Engineer: The target is a PIN-family toxin component of a toxin-antitoxin system from Bacteroidota: MRRGRKRQHPQRVVVDVNILISFLIGKRLGGFLTLLREGEFLLLVSAPLLAEFVDVTARPKFRKHFPVAFAHQLAMTLTEAGELVDVEATSPKPLSRDPKDDYLLMMSKKGKAHVLVTGDSVLLDLERFGSTRIMTARSFTDEYLK

The starting design is a 75-residue minibinder: NRREEILKRLVEILAKFFQNKNLPEVIRELKELLEETDDPSLRRKIKLAIATVKNLQARRRRRRERRERRERREQ

Predicted structure:
């Protein structure tokens, strides 16, 4: 009989919208969803995150990559696979030089994220926010998904 | 069954939301669905959907205001 110690606590992860969209365009979505379902990490989600995802994927330029229904399905799947963090879209005080992304930092703090995955250089320059490491998708993949 | 019916209706309402149709109507329909829903986990999903639509409204208002300021400077 297997011991219960093989599967330790999953990493708690915030992933920015541009990374999620890259999965839709790059056809890597199935692999990403499989890793979520296998419990390699616990994805955090929030209303501001989902609103940004819907808003950005509604832009006409994405129609040649995927129909809107695929973006809908991803949003619902991430919500089912992840954990909801209740945060406001804006902080009372700026947390970074680009306040429109402060909700990602608030998600990370309130959700006790181990990692924030982003391609945004403003966030990456912080390297950490509290106990949360800020990483590129490549660094995250190399460290946790290999 | 009742849970599957509520989930199907939630998906239909969210499809309207993703099509950028009448967002105040989407919010009304979500609130009506919430009133019909007793299951706590479904109630959380519907509340999240309402908050998400409200966040989208705020995002679009801020983008419009930013565009209008930029256009005034270019005059």
């Amino acid at each position: 009989m297997r011991r219960g110690r093989k599967r330790q606590h999953p990493q708690r992860v915030v992933v920015d919208v541009n990374i999620l969209i890259s999965f839709l365009i790059g056809k890597r979505l199935g692999g990403f969803l499989t890793l979520l379902r296998e419990g390699e990490f616990l994805l955090l989600v929030s209303a501001p995150l989902l609103a940004e995802f819907v808003d950005v994927t509604a832009r006409p330029k994405f129609r040649k990559h995927f129909p809107v229904a695929f973006a809908h399905q991803l949003a619902m799947t991430l919500t089912e696979a992840g954990e909801l963090v209740d945060v406001e879209a804006t902080s009372p005080k700026p947390l970074s030089r680009d306040p429109k992304d402060d909700y990602l930092l608030m998600m990370s703090k309130k959700g006790k994220a181990h990692v924030l995955v982003t391609g945004d250089s403003v966030l990456l320059d912080l390297e950490r926010f509290g106990s949360t490491r800020i990483m590129t998708a490549r660094s995250f993949t190399d460290e946790y998904l290999k | 069954n009742r849970r599957e019916e509520i989930l199907k209706r939630l998906v239909e309402i969210l499809a309207k939301f993703f099509q950028n149709k009448n967002l105040p109507e989407v919010i009304r329909e979500l609130k009506e669905l919430l009133e019909e829903t007793d299951d706590p986990s479904l109630r959380r999903k519907i509340k999240l959907a309402i908050a998400t639509v409200k966040n989208l409204q705020a995002r679009r208002r801020r983008r419009r205001e930013r565009r209008e300021r930029r256009e005034r400077r270019e005059q």

How does it sit?

Analyst: It has no reliably predicted position on the target. All structures and changes in binding discussed here are computed, not measured.

Engineer: The starting design is our parent sequence. Could A15K in binder helix 1, with R59V in helix 3, boost predicted binding?

Analyst: Neither original residue has a dependable contact. No, the pair is predicted to reduce binding. The mutant also lacks a settled pose, so contacts cannot explain why.

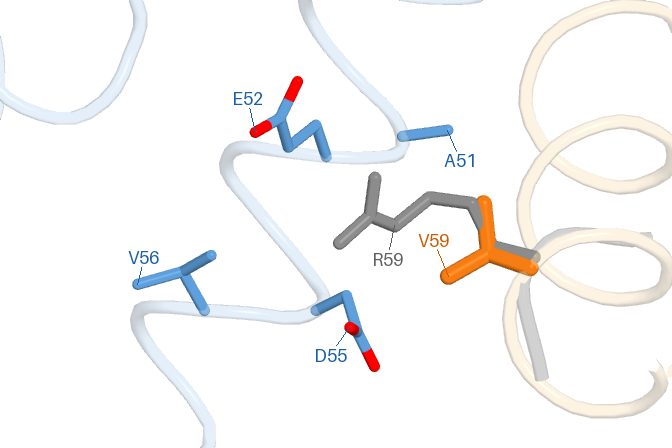
R59V near target A51, E52, D55 and V56, with the old side chain gray, the new one orange and target residues blue, as in every close-up. These views use one predicted model apiece and draw its polar contacts as dashes; the description keeps to bonds found in a majority of the models.

Engineer: What is your estimate for F18K in a binder loop, with A51S in helix 3?

Analyst: Again, neither has known partners. Binding is roughly preserved, by this estimate. The placement remains uncertain, and the parent sequence stays.

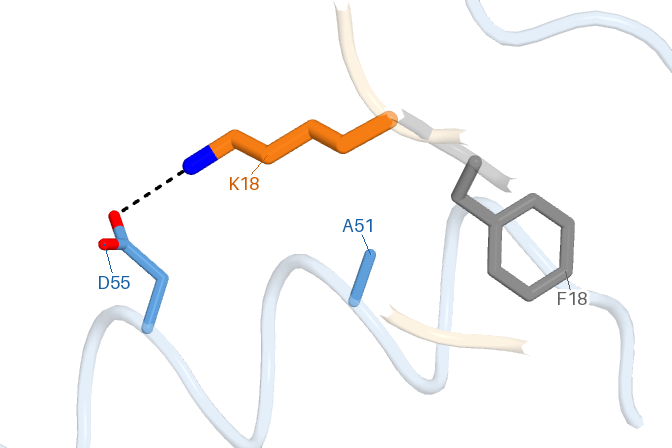
F18K near target A51 and D55, with the old binder laid onto the new pose.

Engineer: Does A51F alone improve predicted affinity?

Analyst: That binder alanine has no established contact. No, predicted affinity drops. The added ring brings no reliable pose, leaving the cause unclear.

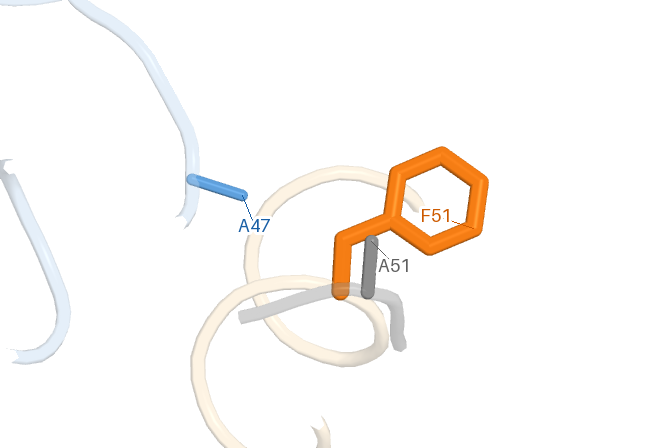
Binder A51F near target A47.

Engineer: How does L48F, in helix 3, affect recognition?

Analyst: The leucine has no defined partners either. Predicted recognition improves, and this mutant becomes the parent sequence. A credible pose appears, with F48 against target V45, S46, A47, L50, T79 and L84. The broad ring probably covers this largely nonpolar patch better than leucine, anchoring the helix.

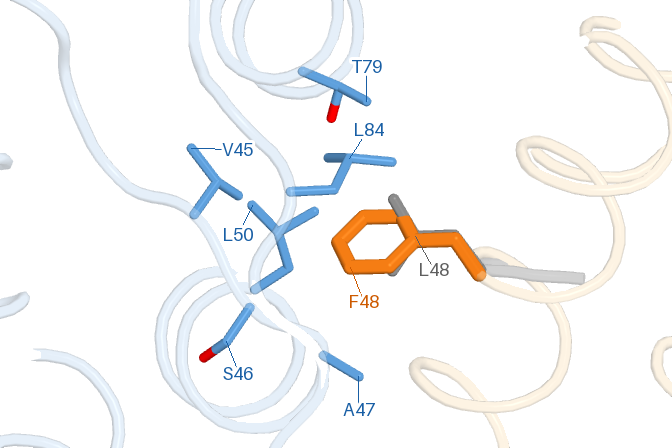
L48F among target V45, S46, A47, L50, T79 and L84.

Engineer: Is complex formation favoured by F48Y, which adds a hydroxyl to the ring on that patch?

Analyst: It is strongly disfavoured in the prediction, and the pose becomes unreliable. The hydroxyl may crowd the site, or be buried without a hydrogen-bond partner.

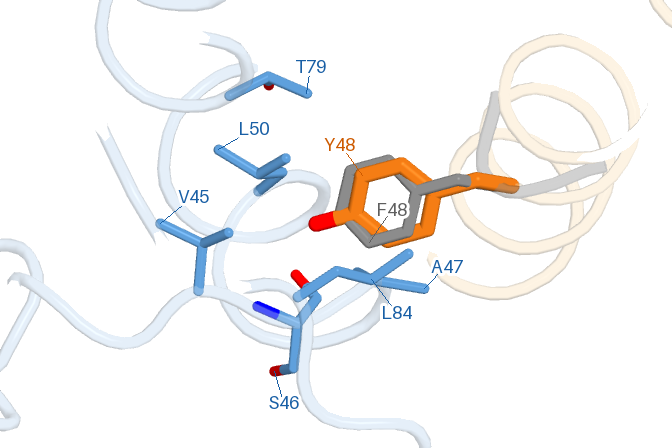
F48Y among target V45, S46, A47, L50, T79 and L84.

Engineer: Could F48M, a flexible nonpolar chain on the same patch, boost predicted binding?

Analyst: No, it is predicted to reduce binding sharply, leaving no clear placement. Since leucine also falls short, hydrophobicity alone seems insufficient. The ring's flat, rigid shape probably matters.

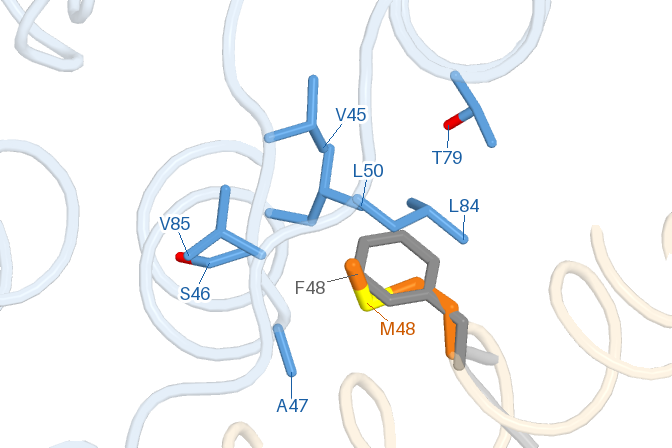
F48M among target V45, S46, A47, L50, T79, L84 and V85.

Engineer: Is K45H, in helix 3, expected to strengthen or weaken binding?

Analyst: The lysine only grazes target E80. Histidine weakens binding greatly, by this estimate, and the pose dissolves. So light a contact hardly explains that, though a shorter, mostly neutral side chain may lose attraction to the glutamate.

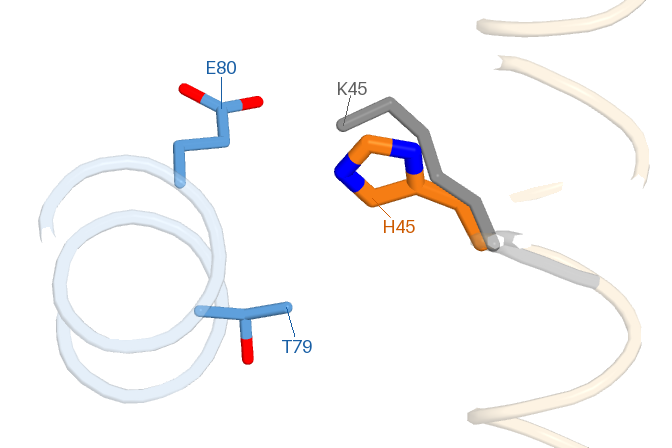
K45H near target T79 and E80.

Engineer: Does T52E, further along that helix, improve computed affinity?

Analyst: The threonine rests on target A47, L50 and A51. No, computed affinity drops steeply, with no dependable pose. A longer, charged side chain probably fits poorly against these nonpolar residues.

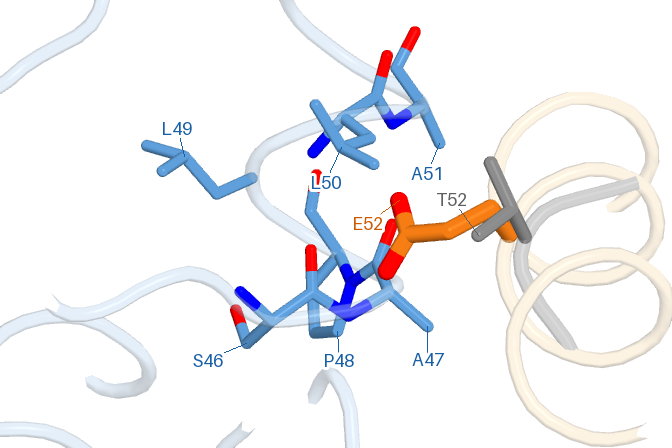
T52E laid onto the earlier pose, near target S46, A47, P48, L49, L50 and A51.

Engineer: What do F17P in the loop and N55D in helix 3 do to recognition?

Analyst: F17 touches target V54, while N55 lies against target A47 and P48. Predicted recognition suffers badly, and the placement is lost. Proline constrains the backbone and aspartate adds charge, but this mutant cannot separate their effects.

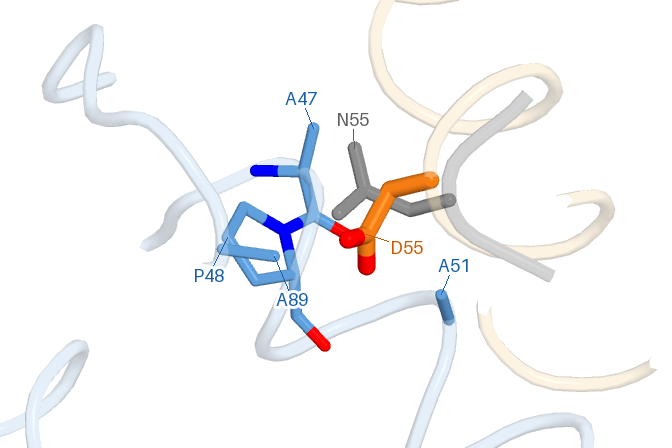
N55D laid onto the earlier pose, near target A47, P48, A51 and A89.

Engineer: Is complex formation favoured by N55Q, which keeps the amide beside target A47 and P48?

Analyst: It is heavily disfavoured in the model, with no settled pose. Glutamine is just one carbon longer, which suggests a tight fit here.

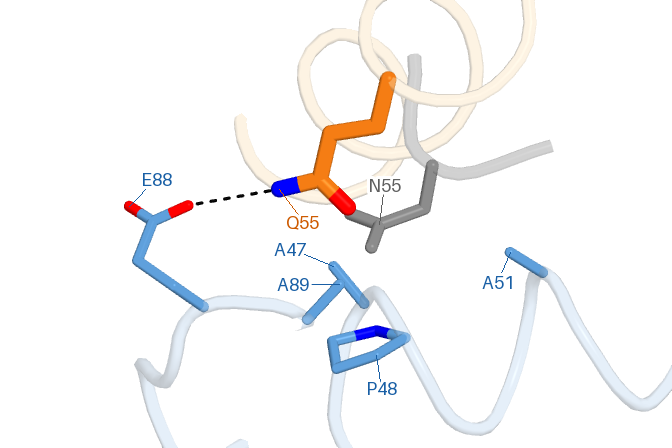
N55Q near target A47, P48, A51, E88 and A89.

Engineer: Could Q19R in the loop, combined with F48M, boost modelled binding?

Analyst: Q19 has no consistent partner, while F48 covers the patch around target L50 and L84. No, modelled binding falls sharply, and the pose is uncertain. F48M does this alone too, so we learn only that Q19R fails to rescue it.

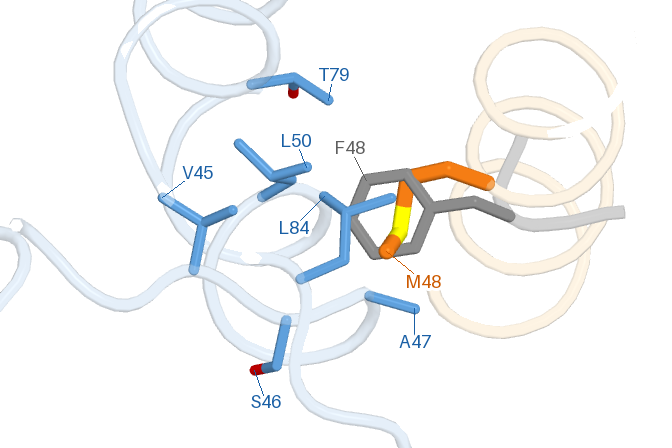
F48M, from the double mutant, among target V45, S46, A47, L50, T79 and L84.

Engineer: What is your estimate for F18Y with R59N?

Analyst: F18 lies on target V54, H72 and A75. Binder R59 contacts target A51 and E52 and forms a salt bridge with target D55, although the target's own R59 puts a like charge nearby. The pair weakens binding, by this estimate, and no reliable pose remains. Either the added hydroxyl or the lost salt bridge could be responsible.

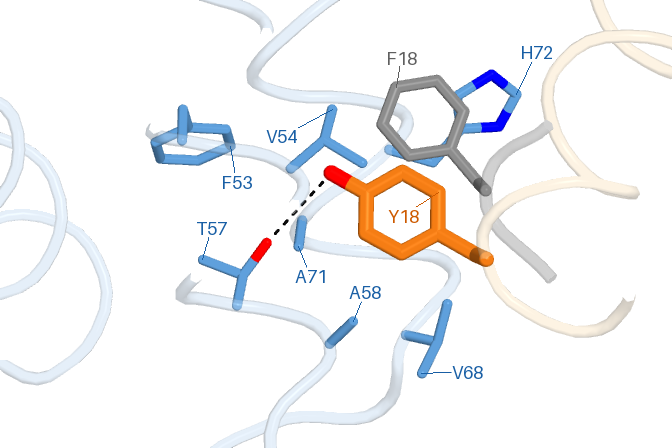
F18Y near target F53, V54, T57, A58, V68, A71 and H72.

Engineer: Does F48N, a small amide replacing the ring on target L50, L84 and their neighbours, improve expected affinity?

Analyst: No, expected affinity drops drastically, and the binder has no clear position. Asparagine probably offers too little surface and too much polarity for this patch.

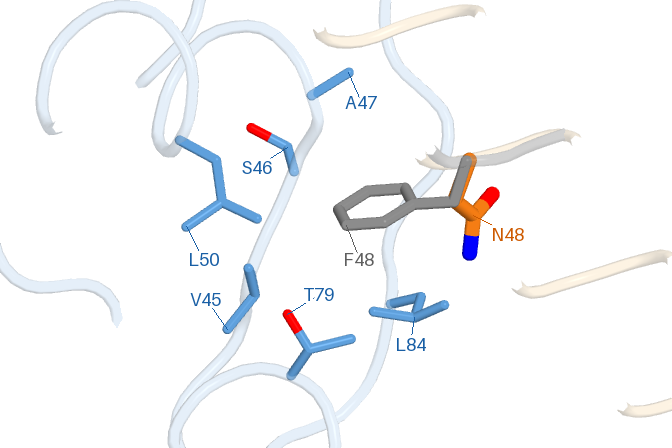
F48N laid onto the earlier pose, among target V45, S46, A47, L50, T79 and L84.

Engineer: How do K45Y and R63E, both in helix 3, affect recognition?

Analyst: K45 brushes target E80, and R63 makes a salt bridge with target D55. Modelled recognition suffers severely, without a trustworthy pose. Both changes remove a positive charge near an acid, and E63 could repel target D55, but their shares are unknown.

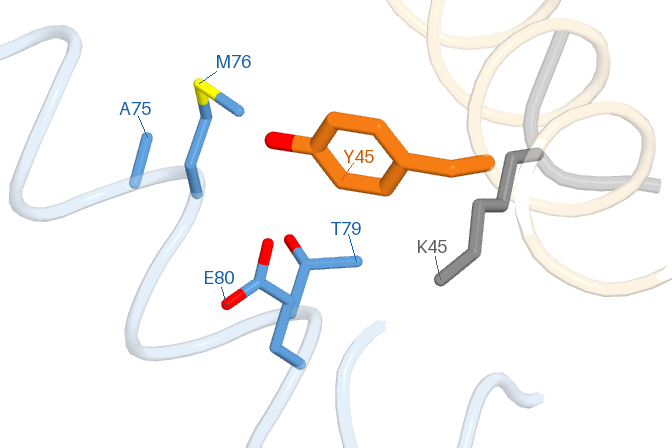
K45Y near target A75, M76, T79 and E80.

Engineer: Is complex formation favoured by L14M, in helix 1?

Analyst: The leucine sits against target M76. Formation is strongly favoured in the prediction, so L14M joins L48F in the parent sequence. Yet M14 makes no consistent target contact, so its contacts don't explain the gain. Its flexibility might let nearby residues settle better.

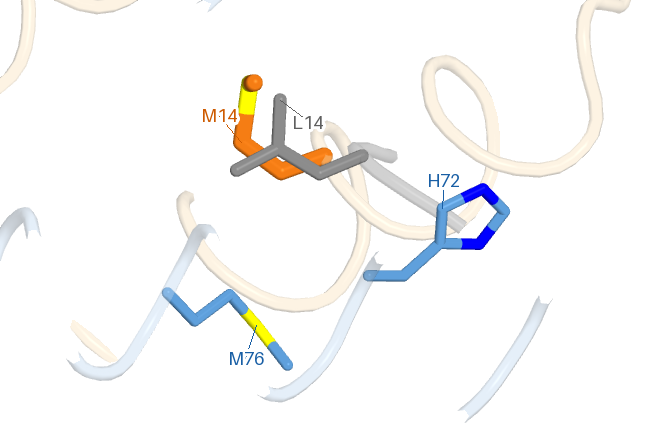
L14M near target H72 and M76.

Engineer: Could N55D by itself boost predicted binding in this parent sequence?

Analyst: N55 still lies on target A47 and P48. No, predicted binding falls a long way, and the pose is lost. Aspartate is about the size of asparagine, so its charge or missing hydrogen-bond donor is the probable trouble. Together with N55Q, this suggests both length and chemistry matter.

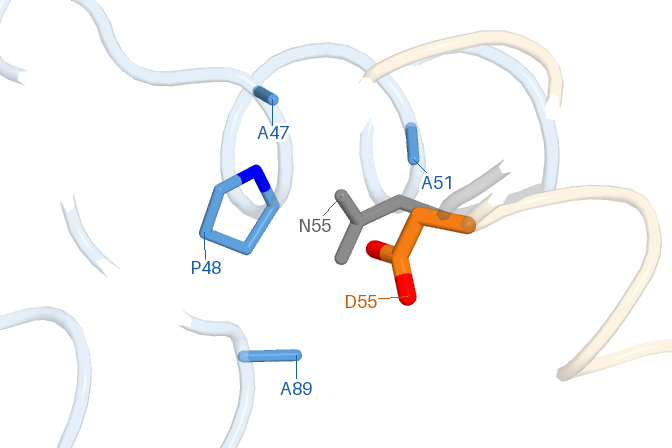
N55D near target A47, P48, A51 and A89.

Engineer: Is F18H, with R44I in helix 3, expected to strengthen or weaken binding?

Analyst: F18 now contacts target V54, H72, A75 and M76, while R44 just reaches target L84. The pair weakens binding greatly, by this estimate, leaving the placement unresolved. A smaller, more polar ring may suit that surface poorly, but losing the arginine could matter too.

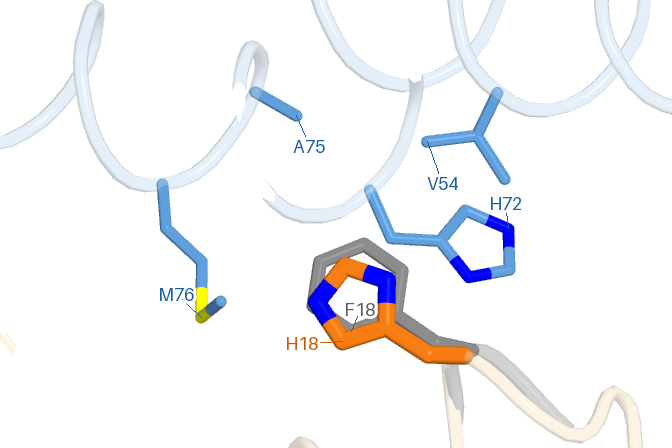
F18H laid onto the earlier pose, near target V54, H72, A75 and M76.

Engineer: Does V11R in helix 1, with F17P, improve predicted affinity?

Analyst: V11 has no regular partner, and F17 rests on target V54. Yes, predicted affinity improves, and both changes are kept. R11 forms a salt bridge with target E80, while P17 lightly touches target V68 and H72. Binder L10 and M14 now meet target M76, and M14 gains a backbone hydrogen bond with target H72. Meanwhile, F18 leaves target A75 and M76, and T52 leaves target A47. The salt bridge and a repositioned loop may both help, but neither change is tested alone.

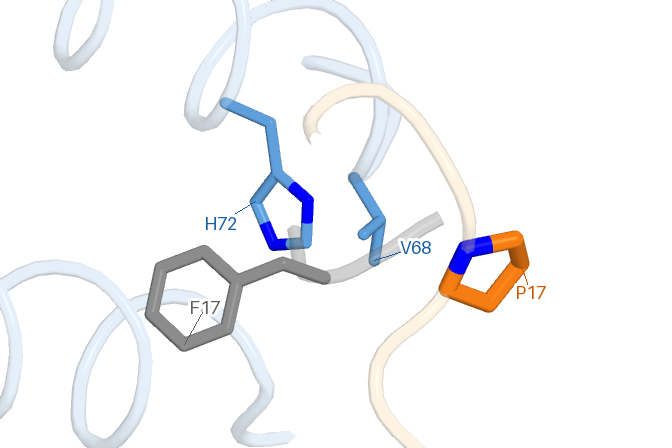
F17P near target V68 and H72, with the old binder laid onto the new pose.

Engineer: Which design is best overall?

Analyst: That last mutant, carrying V11R, L14M, F17P and L48F: NRREEILKRLREIMAKPFQNKNLPEVIRELKELLEETDDPSLRRKIKFAIATVKNLQARRRRRRERRERRERREQ

It has a confidently modelled interface and is predicted to bind far better than the starting design.

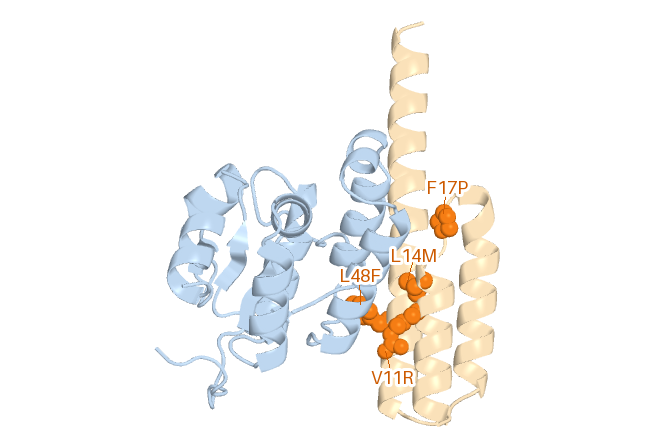
The final complex, with the target pale blue, the binder pale orange and side chains that differ from the start as orange spheres.

Engineer: What does this target want from a binder?

Analyst: The predictions favour phenylalanine at binder position 48, on the patch around target V45, L50 and L84. Leucine, methionine, tyrosine and asparagine all fare worse. Further along helix 3, the predictions favour compact, uncharged residues: T52 against target L50 and A51, and N55 against target A47 and P48.

Positive side chains meet the surrounding acids. Binder R11 and K45 face target E80, and R44 pairs with target D86 while hydrogen-bonding to the backbone of target L84. Binder R59, R60 and R63 form salt bridges with target D55, which L56 also touches. Of these basic residues, only K45 is tested alone.

Helix 1 and its loop supply a second contact area. Binder L10 and M14 lie on target M76, M14 and K16 make backbone hydrogen bonds with target H72, and F18 covers target V54 and H72. Methionine is favoured over leucine at 14, while the support for R11, P17 and F18 comes from paired changes.

The predictions argue against replacing F48, putting acids at 52 or 55, lengthening N55 to glutamine, and giving up positive charge beside the target's acids.